Nanobody design against a halobacterial DUF433 domain-containing protein

Target, a DUF433 domain-containing protein from Halobacteria (possibly one domain of it): MGIVRDSDHSDGAPTVGATGIRVKDVASAYEHSGYSPDEITQLYPDLTLGDVHRVLAYDCDESRVTRLRR

Starting nanobody: EVQLVESGGGLVQPGRSLTLSCAASGFTVSSYLMGWYRQAPGKQRELVAAILRDRTHYADSVKGRFTISRDNAKNSIYLQMNSLRPEDTALYYCAALTLTPPRESYWGQGTQVTVSS

Backbone model:
Amino acid sequence: MGIVRDSDHSDGAPTVGATGIRVKDVASAYEHSGYSPDEITQLYPDLTLGDVHRVLAYDCDESRVTRLRR
Amino acid sequence: EVQLVESGGGLVQPGRSLTLSCAASGFTVSSYLMGWYRQAPGKQRELVAAILRDRTHYADSVKGRFTISRDNAKNSIYLQMNSLRPEDTALYYCAALTLTPPRESYWGQGTQVTVSS
């Protein structure tokens, strides 16, 4: 599933396909809470392992862009 | 054999607090990935908070307001909900999730939380 933005849902925040699952929530589970990608697929059963890895790659790129823009 | 029973829901005014409880039987809560999920009418069910061992995770929309905890002696988990908003109105479910195959999830019947003036 691709990462999408829908201004009518989640206030335009990036989400995974039509699931409504926010990229930020998935990234936080990995980055701040220390859950493995495998554990994250259990927390969010609509996401495949590939989806989780895609989210983590997206979040990494966004963090680098945000940091560079100041 | 496995059973999860939620309680503590109700009707409250915005800005108030509630504590949800989930009593488990047929398994030990400390051995599972435990979570609170919620579903509002017309919306998809969403993860609110999760706990595994000493690790917790929160949806961004509730971080700083909600706290998940576990009491191993009572074989229960809790959700402390502070600064409640109308947007928190939903049916709240307790869940126990296995991490290895066969992957299974066990769910309670839910407890209703309604935040309204």
């Amino acid at each position: 599933m691709g990462i999408v933005r829908d201004s009518d849902h989640s206030d335009g925040a990036p989400t995974v396909g039509a699931t409504g699952i926010r990229v930020k929530d998935v990234a936080s589970a990995y980055e701040h809470s220390g859950y493995s990608p495998d554990e994250i697929t259990q927390l969010y059963p609509d996401l495949t392992l590939g989806d989780v890895h895609r989210v983590l790659a997206y979040d990494c790129d966004e963090s680098r862009v945000t940091r560079l823009r100041r | 054999e496995v059973q999860l029973v939620e309680s503590g829901g109700g009707l409250v005014q915005p800005g108030r607090s509630l504590t949800l409880s989930c009593a488990a039987s047929g398994f030990t809560v400390s051995s599972y990935l435990m979570g609170w999920y919620r579903q509002a009418p017309g919306k998809q069910r969403e993860l609110v908070a999760a706990i595994l061992r000493d690790r917790t995770h929160y949806a961004d929309s509730v971080k700083g307001r909600f706290t998940i905890s576990r009491d191993n002696a009572k074989n229960s988990i809790y959700l402390q909900m502070n600064s409640l908003r109308p947007e928190d109105t939903a049916l709240y479910y307790c869940a126990a999730l296995t991490l290895t195959p066969p992957r299974e999830s066990y769910w309670g019947q839910g407890t209703q939380v309604t935040v309204s003036s």

The site comprises the target's helical residues Lys24, Asp25, Ser28, Ala29, His32, Ser33, Glu39, Thr41, Gln42 and Leu43, and its loop residues Ala18, Thr19, Gly20, Arg22, Gly34, Tyr35, Tyr44 and Pro45. All structures and binding effects are computed rather than measured. Numbering is sequential along each chain, with no antibody scheme applied. Each design is made from, and compared with, the best so far, called the working design. Initially this is the starting nanobody, which cannot be placed reliably on the target.

R103Y in the binder's CDR3 is predicted to leave binding about as it is. Neither arginine nor tyrosine gives a dependable complex, so there are no contacts to compare. Arg103 stays.

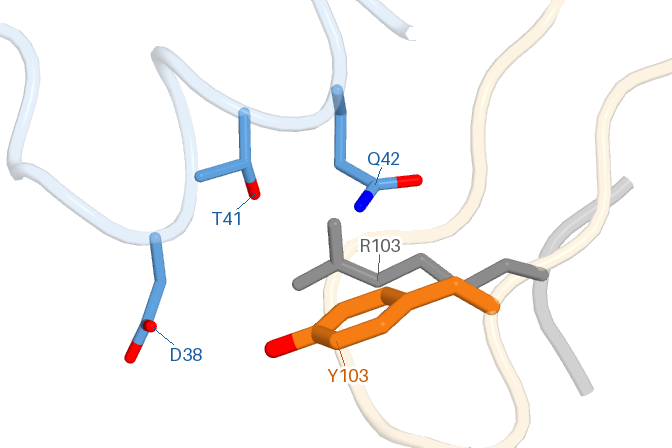
R103Y, with the old side chain in gray, the new one in orange and target residues Asp38, Thr41 and Gln42 in blue. Only one of the repeated predictions is pictured each time, with dashes for its possible hydrogen bonds; some don't hold up in repeat predictions, and the text doesn't count them.

For L33R/Y58D/L97F, the predicted result is a gain in binding. A defined complex now appears. In CDR1, Arg33 lies against target Leu43 and hydrogen-bonds to its backbone, which a leucine side chain cannot do. In CDR3, Phe97 rests on target Pro45, while Asp58 in CDR2 only grazes target Ser28. No single substitution can take the credit, and all three enter the working design.

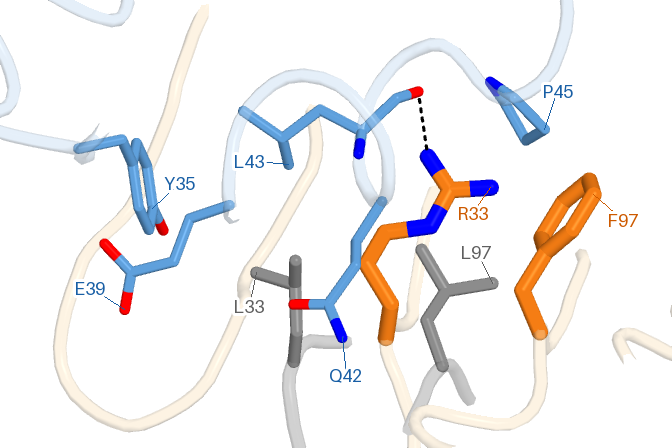
L33R and L97F with target Tyr35, Glu39, Gln42, Leu43 and Pro45.

As a result of R55L/T56S/P101G, predicted affinity falls sharply. In CDR2, Arg55 packed against and hydrogen-bonded to target Gly34 and Tyr35, and the Thr56 backbone bonded to target Ser33 and Tyr35. Pro101 in CDR3 had no lasting contact. The variant has no reliable placement and is dropped. Disturbed CDR2 bonding or a more flexible CDR3 could be responsible.

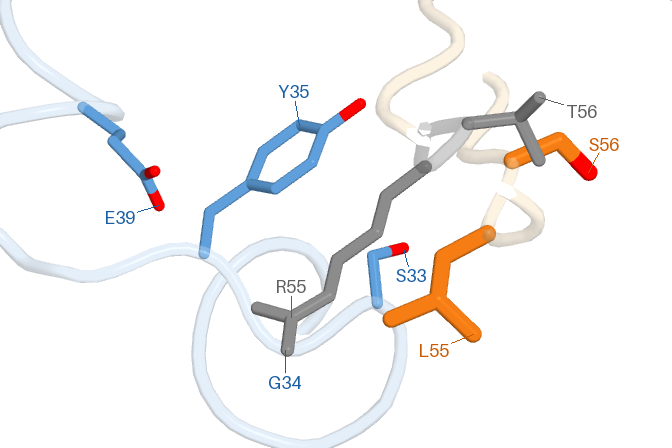
R55L and T56S with target Ser33, Gly34, Tyr35 and Glu39.

The computed change in binding for E104K is a large decrease. Glu104 in CDR3 had no persistent contact with the target, yet reversing its charge leaves no credible complex. The contacts do not explain this, and the working design is unchanged.

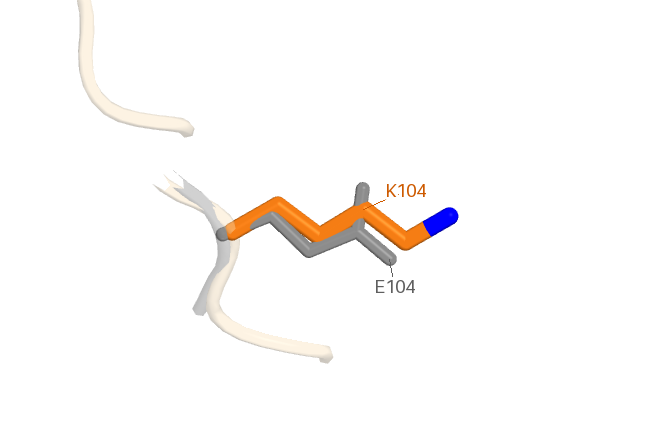
E104K laid onto the earlier pose, with no target residue close enough to draw.

R53L/A59H/R103G is predicted to weaken binding greatly. Arg53 in CDR2 formed a salt bridge with target Glu39 and a hydrogen bond with Gln42. Binder Ala59 only brushed target Asp25, as binder Arg103 did target Thr41 and Gln42. The variant cannot be docked with confidence and is set aside. Losing the polar bonds of Arg53 is a plausible cause, though this design does not isolate it.

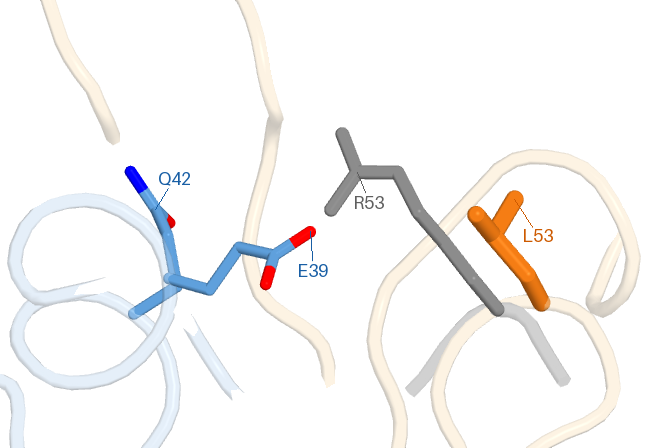
R53L with target Glu39 and Gln42.

For R53F alone, the result is a large loss of predicted binding. Phenylalanine offers bulk but can replace neither the salt bridge to target Glu39 nor the hydrogen bond to Gln42, and no dependable pose remains. This suggests that the position relies on arginine's charged, hydrogen-bonding tip. Arg53 is kept.

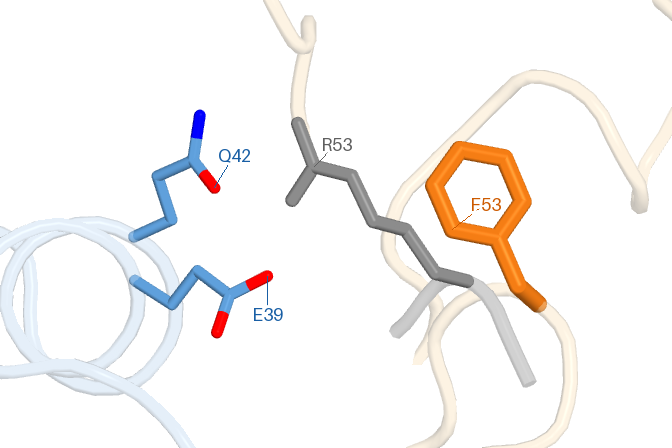
R53F laid onto the earlier pose, with target Glu39 and Gln42.

With L52V/D58L/L99I, expected affinity drops steeply. Leu52 in CDR2 sat against target Tyr35, Glu39 and Leu43, its backbone bonded to Tyr35. Binder Asp58 skimmed target Ser28, and the backbone of Leu99 in CDR3 bonded to target Gln42. The variant lacks a settled pose and is discarded. Valine and isoleucine branch close to the main chain and may disturb those bonds, but the three effects cannot be separated.

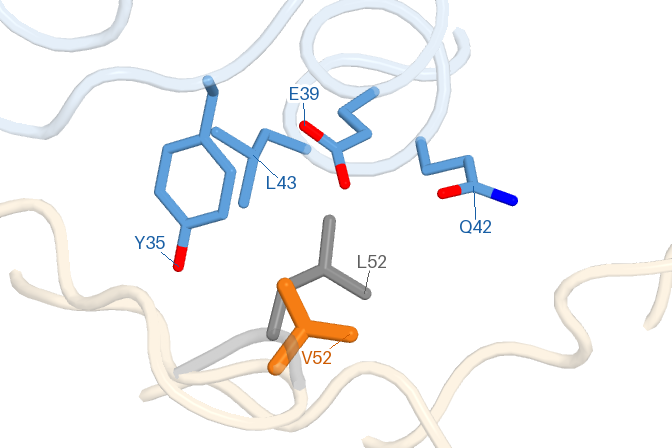
L52V laid onto the earlier pose, with target Tyr35, Glu39, Gln42 and Leu43.

The modelled effect of H57I on binding is a large decrease. His57 in CDR2 nestled among target Asp25, Ala29, Leu43 and Tyr44 and hydrogen-bonded to Tyr44. With isoleucine, the binder has no trustworthy placement. This spot appears to suit a flat ring that can both pack and hydrogen-bond, and His57 stays.

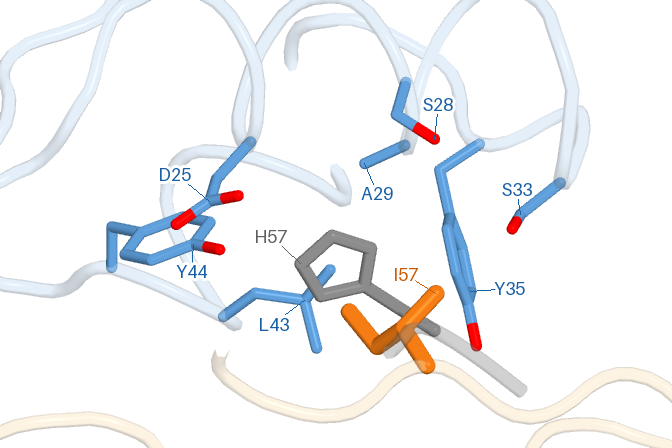
H57I with nearby target residues, including Asp25, Ala29, Leu43 and Tyr44.

L52W/R53K/D58T in CDR2 is predicted to weaken binding severely. No convincing complex forms, and the design is dropped. Tryptophan may crowd the space Leu52 filled beside target Tyr35 and Leu43. Lysine keeps the charge of Arg53 but may not engage target Glu39 and Gln42 together. Binder Asp58 had only marginal contact to lose.

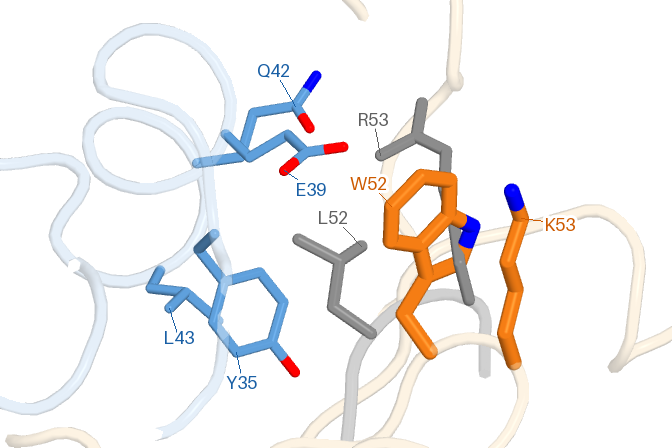
L52W and R53K with target Tyr35, Glu39, Gln42 and Leu43.

The A50F/R55L variant shows a large loss of predicted binding relative to the working design. Ala50 in CDR2 just reached target Leu43, and a phenyl ring may not fit there. Leucine also lacks the side-chain donor with which binder Arg55 bonded to the backbone of target Gly34. Either could account for the uncertain placement, and neither is kept.

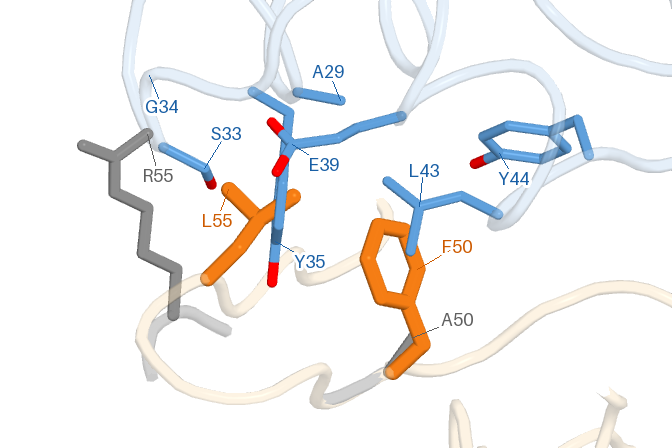
A50F and R55L laid onto the earlier pose, with target residues including Gly34, Tyr35 and Leu43.

As a result of S105T, predicted affinity increases. Neither serine nor threonine at this CDR3 position makes steady contact, but binder Leu99 now packs against target Gln42. The branched threonine may act indirectly by shaping the loop. Thr105 joins the working design.

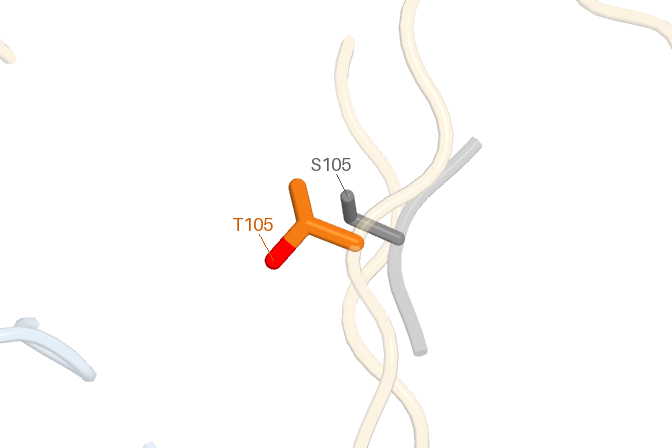
S105T, with no target residue close enough to draw.

The computed change in binding for F97L/E104K is an increase. Binder Leu97, the starting residue, packs against target Gln42 and Pro45 as phenylalanine did, and position 104 still has no lasting contact. Next door, binder Arg103 now rests on target Thr41 and hydrogen-bonds to its side chain and backbone. E104K alone was strongly unfavorable alongside Phe97 and Ser105, so its effect seems to depend on the rest of CDR3. Both substitutions are carried forward.

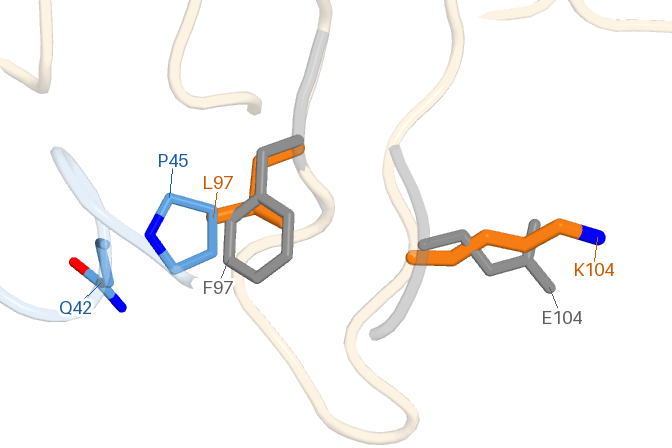
F97L and E104K with target Gln42 and Pro45.

A50V/H57I is predicted to weaken binding greatly. It enlarges a binder residue that scarcely met target Leu43 and again removes the histidine's packing and its hydrogen bond to target Tyr44. No reliable pose results, and the pair is rejected. H57I did the same alone, so little can be concluded about Val50.

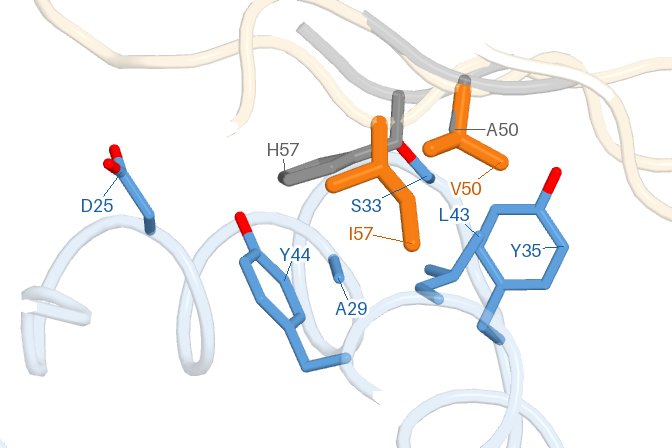
A50V and H57I laid onto the earlier pose, with target residues including Asp25, Ala29, Leu43 and Tyr44.

For H57D/L97H, the prediction is a large loss of binding. Aspartate removes the ring of binder His57 and would put a negative charge near target Asp25. Histidine at binder position 97 is more polar than the leucine that lay against target Gln42 and Pro45. Either may explain why the complex becomes ill-defined, and the working design stands.

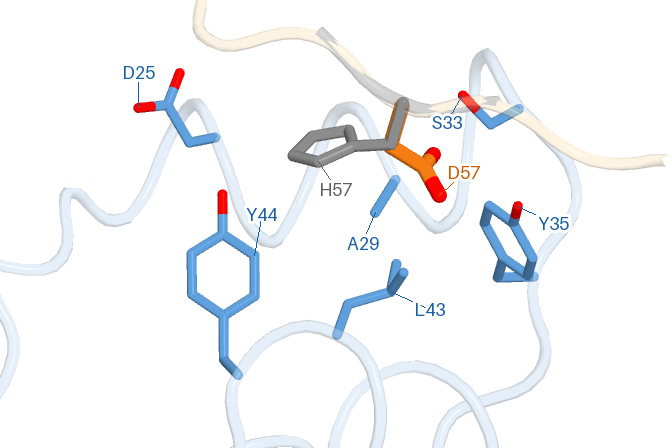
H57D laid onto the earlier pose, with target residues including Asp25, Ala29, Leu43 and Tyr44.

With R33F/R55K, modelled affinity decreases sharply. Binder Arg33 had been bonding to the backbones of both target Gln42 and Leu43, whereas Phe33 only packs, against target Tyr35, Glu39 and Leu43. Binder Lys55 keeps hold of target Tyr35 but loses Gly34. Target Leu43 gains contacts with binder Tyr37, Leu47 and Ala50 while losing Leu52, and binder Arg53 no longer bonds to target Gln42. The new contacts apparently fail to repay the lost ones, and neither substitution is kept.

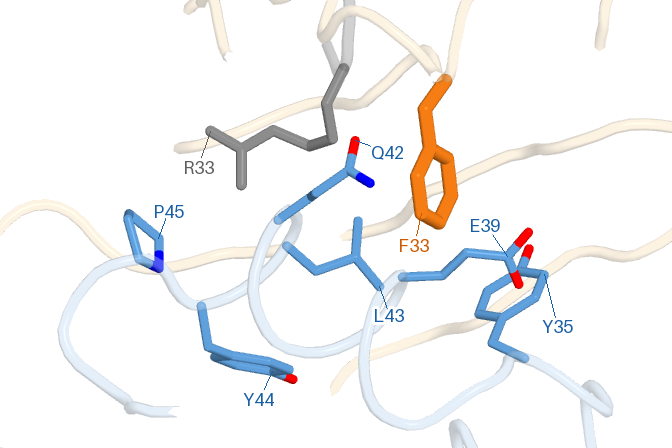
R33F with target residues including Tyr35, Glu39, Gln42 and Leu43.

The predicted effect of R33L/R55W/T56I on binding is a large decrease. The binder adopts a different pose. Its Trp55 lies against target Ser28, Ala29 and His32 and bonds to Ser28, in place of arginine's contacts with Gly34 and Tyr35. Binder Ile56 loses the backbone bonds to target Ser33 and Tyr35, and binder Leu33 merely grazes target Ser33 and Leu43. Giving up so much hydrogen bonding is the likely cost, and the design is discarded.

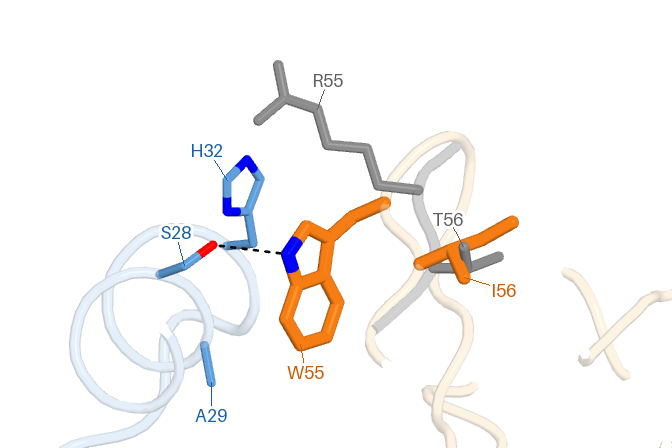
R55W and T56I, with the old binder laid onto the new pose beside target Ser28, Ala29 and His32.

R33N/D58Y/L97R is expected to weaken binding severely. Binder Asn33 bonds to target Gln42 but loses Leu43, and binder Arg97 trades packing on target Gln42 and Pro45 for a bond to the Thr41 backbone. Binder position 58 has no steady contact before or after. The pose shifts, bringing binder Tyr37 onto target Leu43 and Pro45, and binder Gln44 onto target Thr19. Meanwhile binder Leu52 loses its bond to target Tyr35, and binder Arg53 loses both polar bonds. These CDR2 losses probably outweigh the gains, and the design is not adopted.

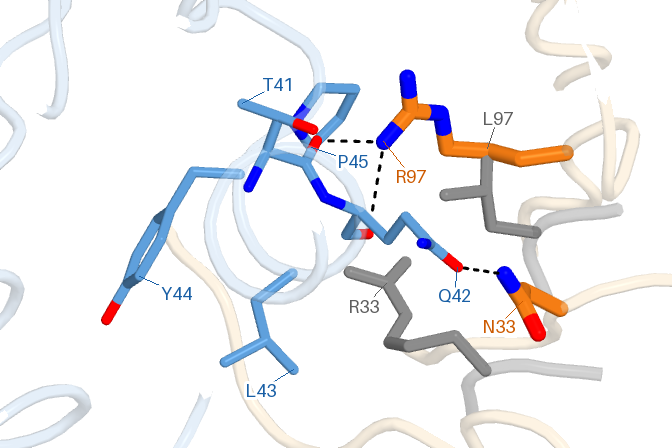
R33N and L97R with target Thr41, Gln42, Leu43, Tyr44 and Pro45.

For R33T/L52I, the predicted result is a loss of binding, though a less severe one. Binder Thr33 packs against and bonds to target Gln42 but gives up Leu43. Binder Ile52 preserves leucine's packing without the backbone bond to target Tyr35. Binder Tyr37 and Gln44 gain the same contacts as in the previous design, while Arg53 again loses its bonds and Arg55 stops packing on target Gly34. Preserved packing at position 52 seems insufficient without the surrounding polar bonds, and the pair is dropped.

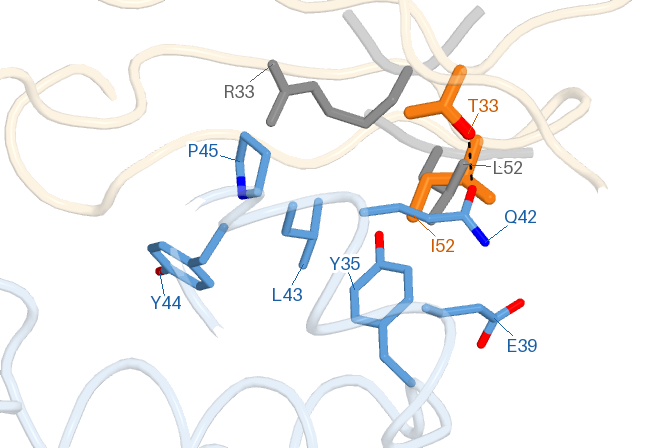
R33T and L52I with target residues including Tyr35, Glu39, Gln42 and Leu43.

The best design overall is the one produced by F97L/E104K, which differs from the start by L33R/Y58D/E104K/S105T. Its predicted binding is far better than the starting nanobody's, with moderate confidence in the modelled interface.

Final nanobody: EVQLVESGGGLVQPGRSLTLSCAASGFTVSSYRMGWYRQAPGKQRELVAAILRDRTHDADSVKGRFTISRDNAKNSIYLQMNSLRPEDTALYYCAALTLTPPRKTYWGQGTQVTVSS

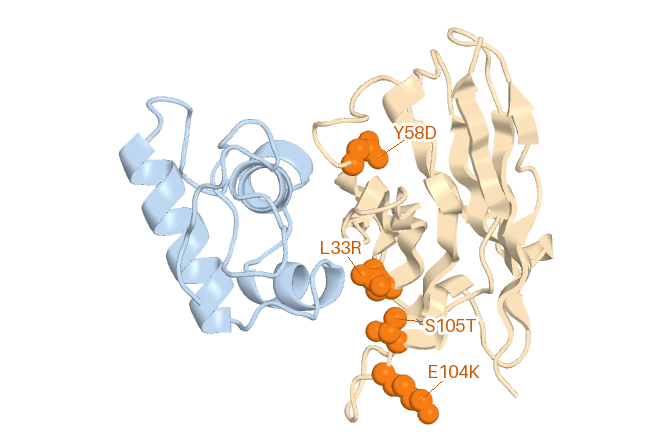
The final complex, with the target in pale blue, the binder in pale orange and side chains that differ from the start as orange spheres.

The predictions favor a binder that holds this target mainly through CDR2. The clearest preferences, each backed by a single substitution, are Arg53 to pair with target Glu39 and Gln42, and His57 to set a hydrogen-bonding ring against target Leu43 and Tyr44. Combined substitutions also support keeping Leu52, Arg55 and Thr56 along target Ser33 to Tyr35, and the long Arg33 in CDR1 to reach the backbone of target Gln42 and Leu43.

In CDR3, the favored arrangement has Leu97 on target Gln42 and Pro45, Leu99 on target Gln42 and Arg103 bonded to target Thr41. Thr105 appears to help indirectly, while Lys104 is supported only together with Leu97 and Thr105. The framework adds contacts that were never varied: Glu46 and Asp60 form salt bridges with target Arg22 and Lys24, and binder Gln44, Leu47 and Lys63 meet target Ala18, Tyr44 and His32, respectively. The predictions disfavor hydrophobic replacements for Arg53 or His57, and combinations that add packing at the expense of the hydrogen bonds made by Arg33 and CDR2.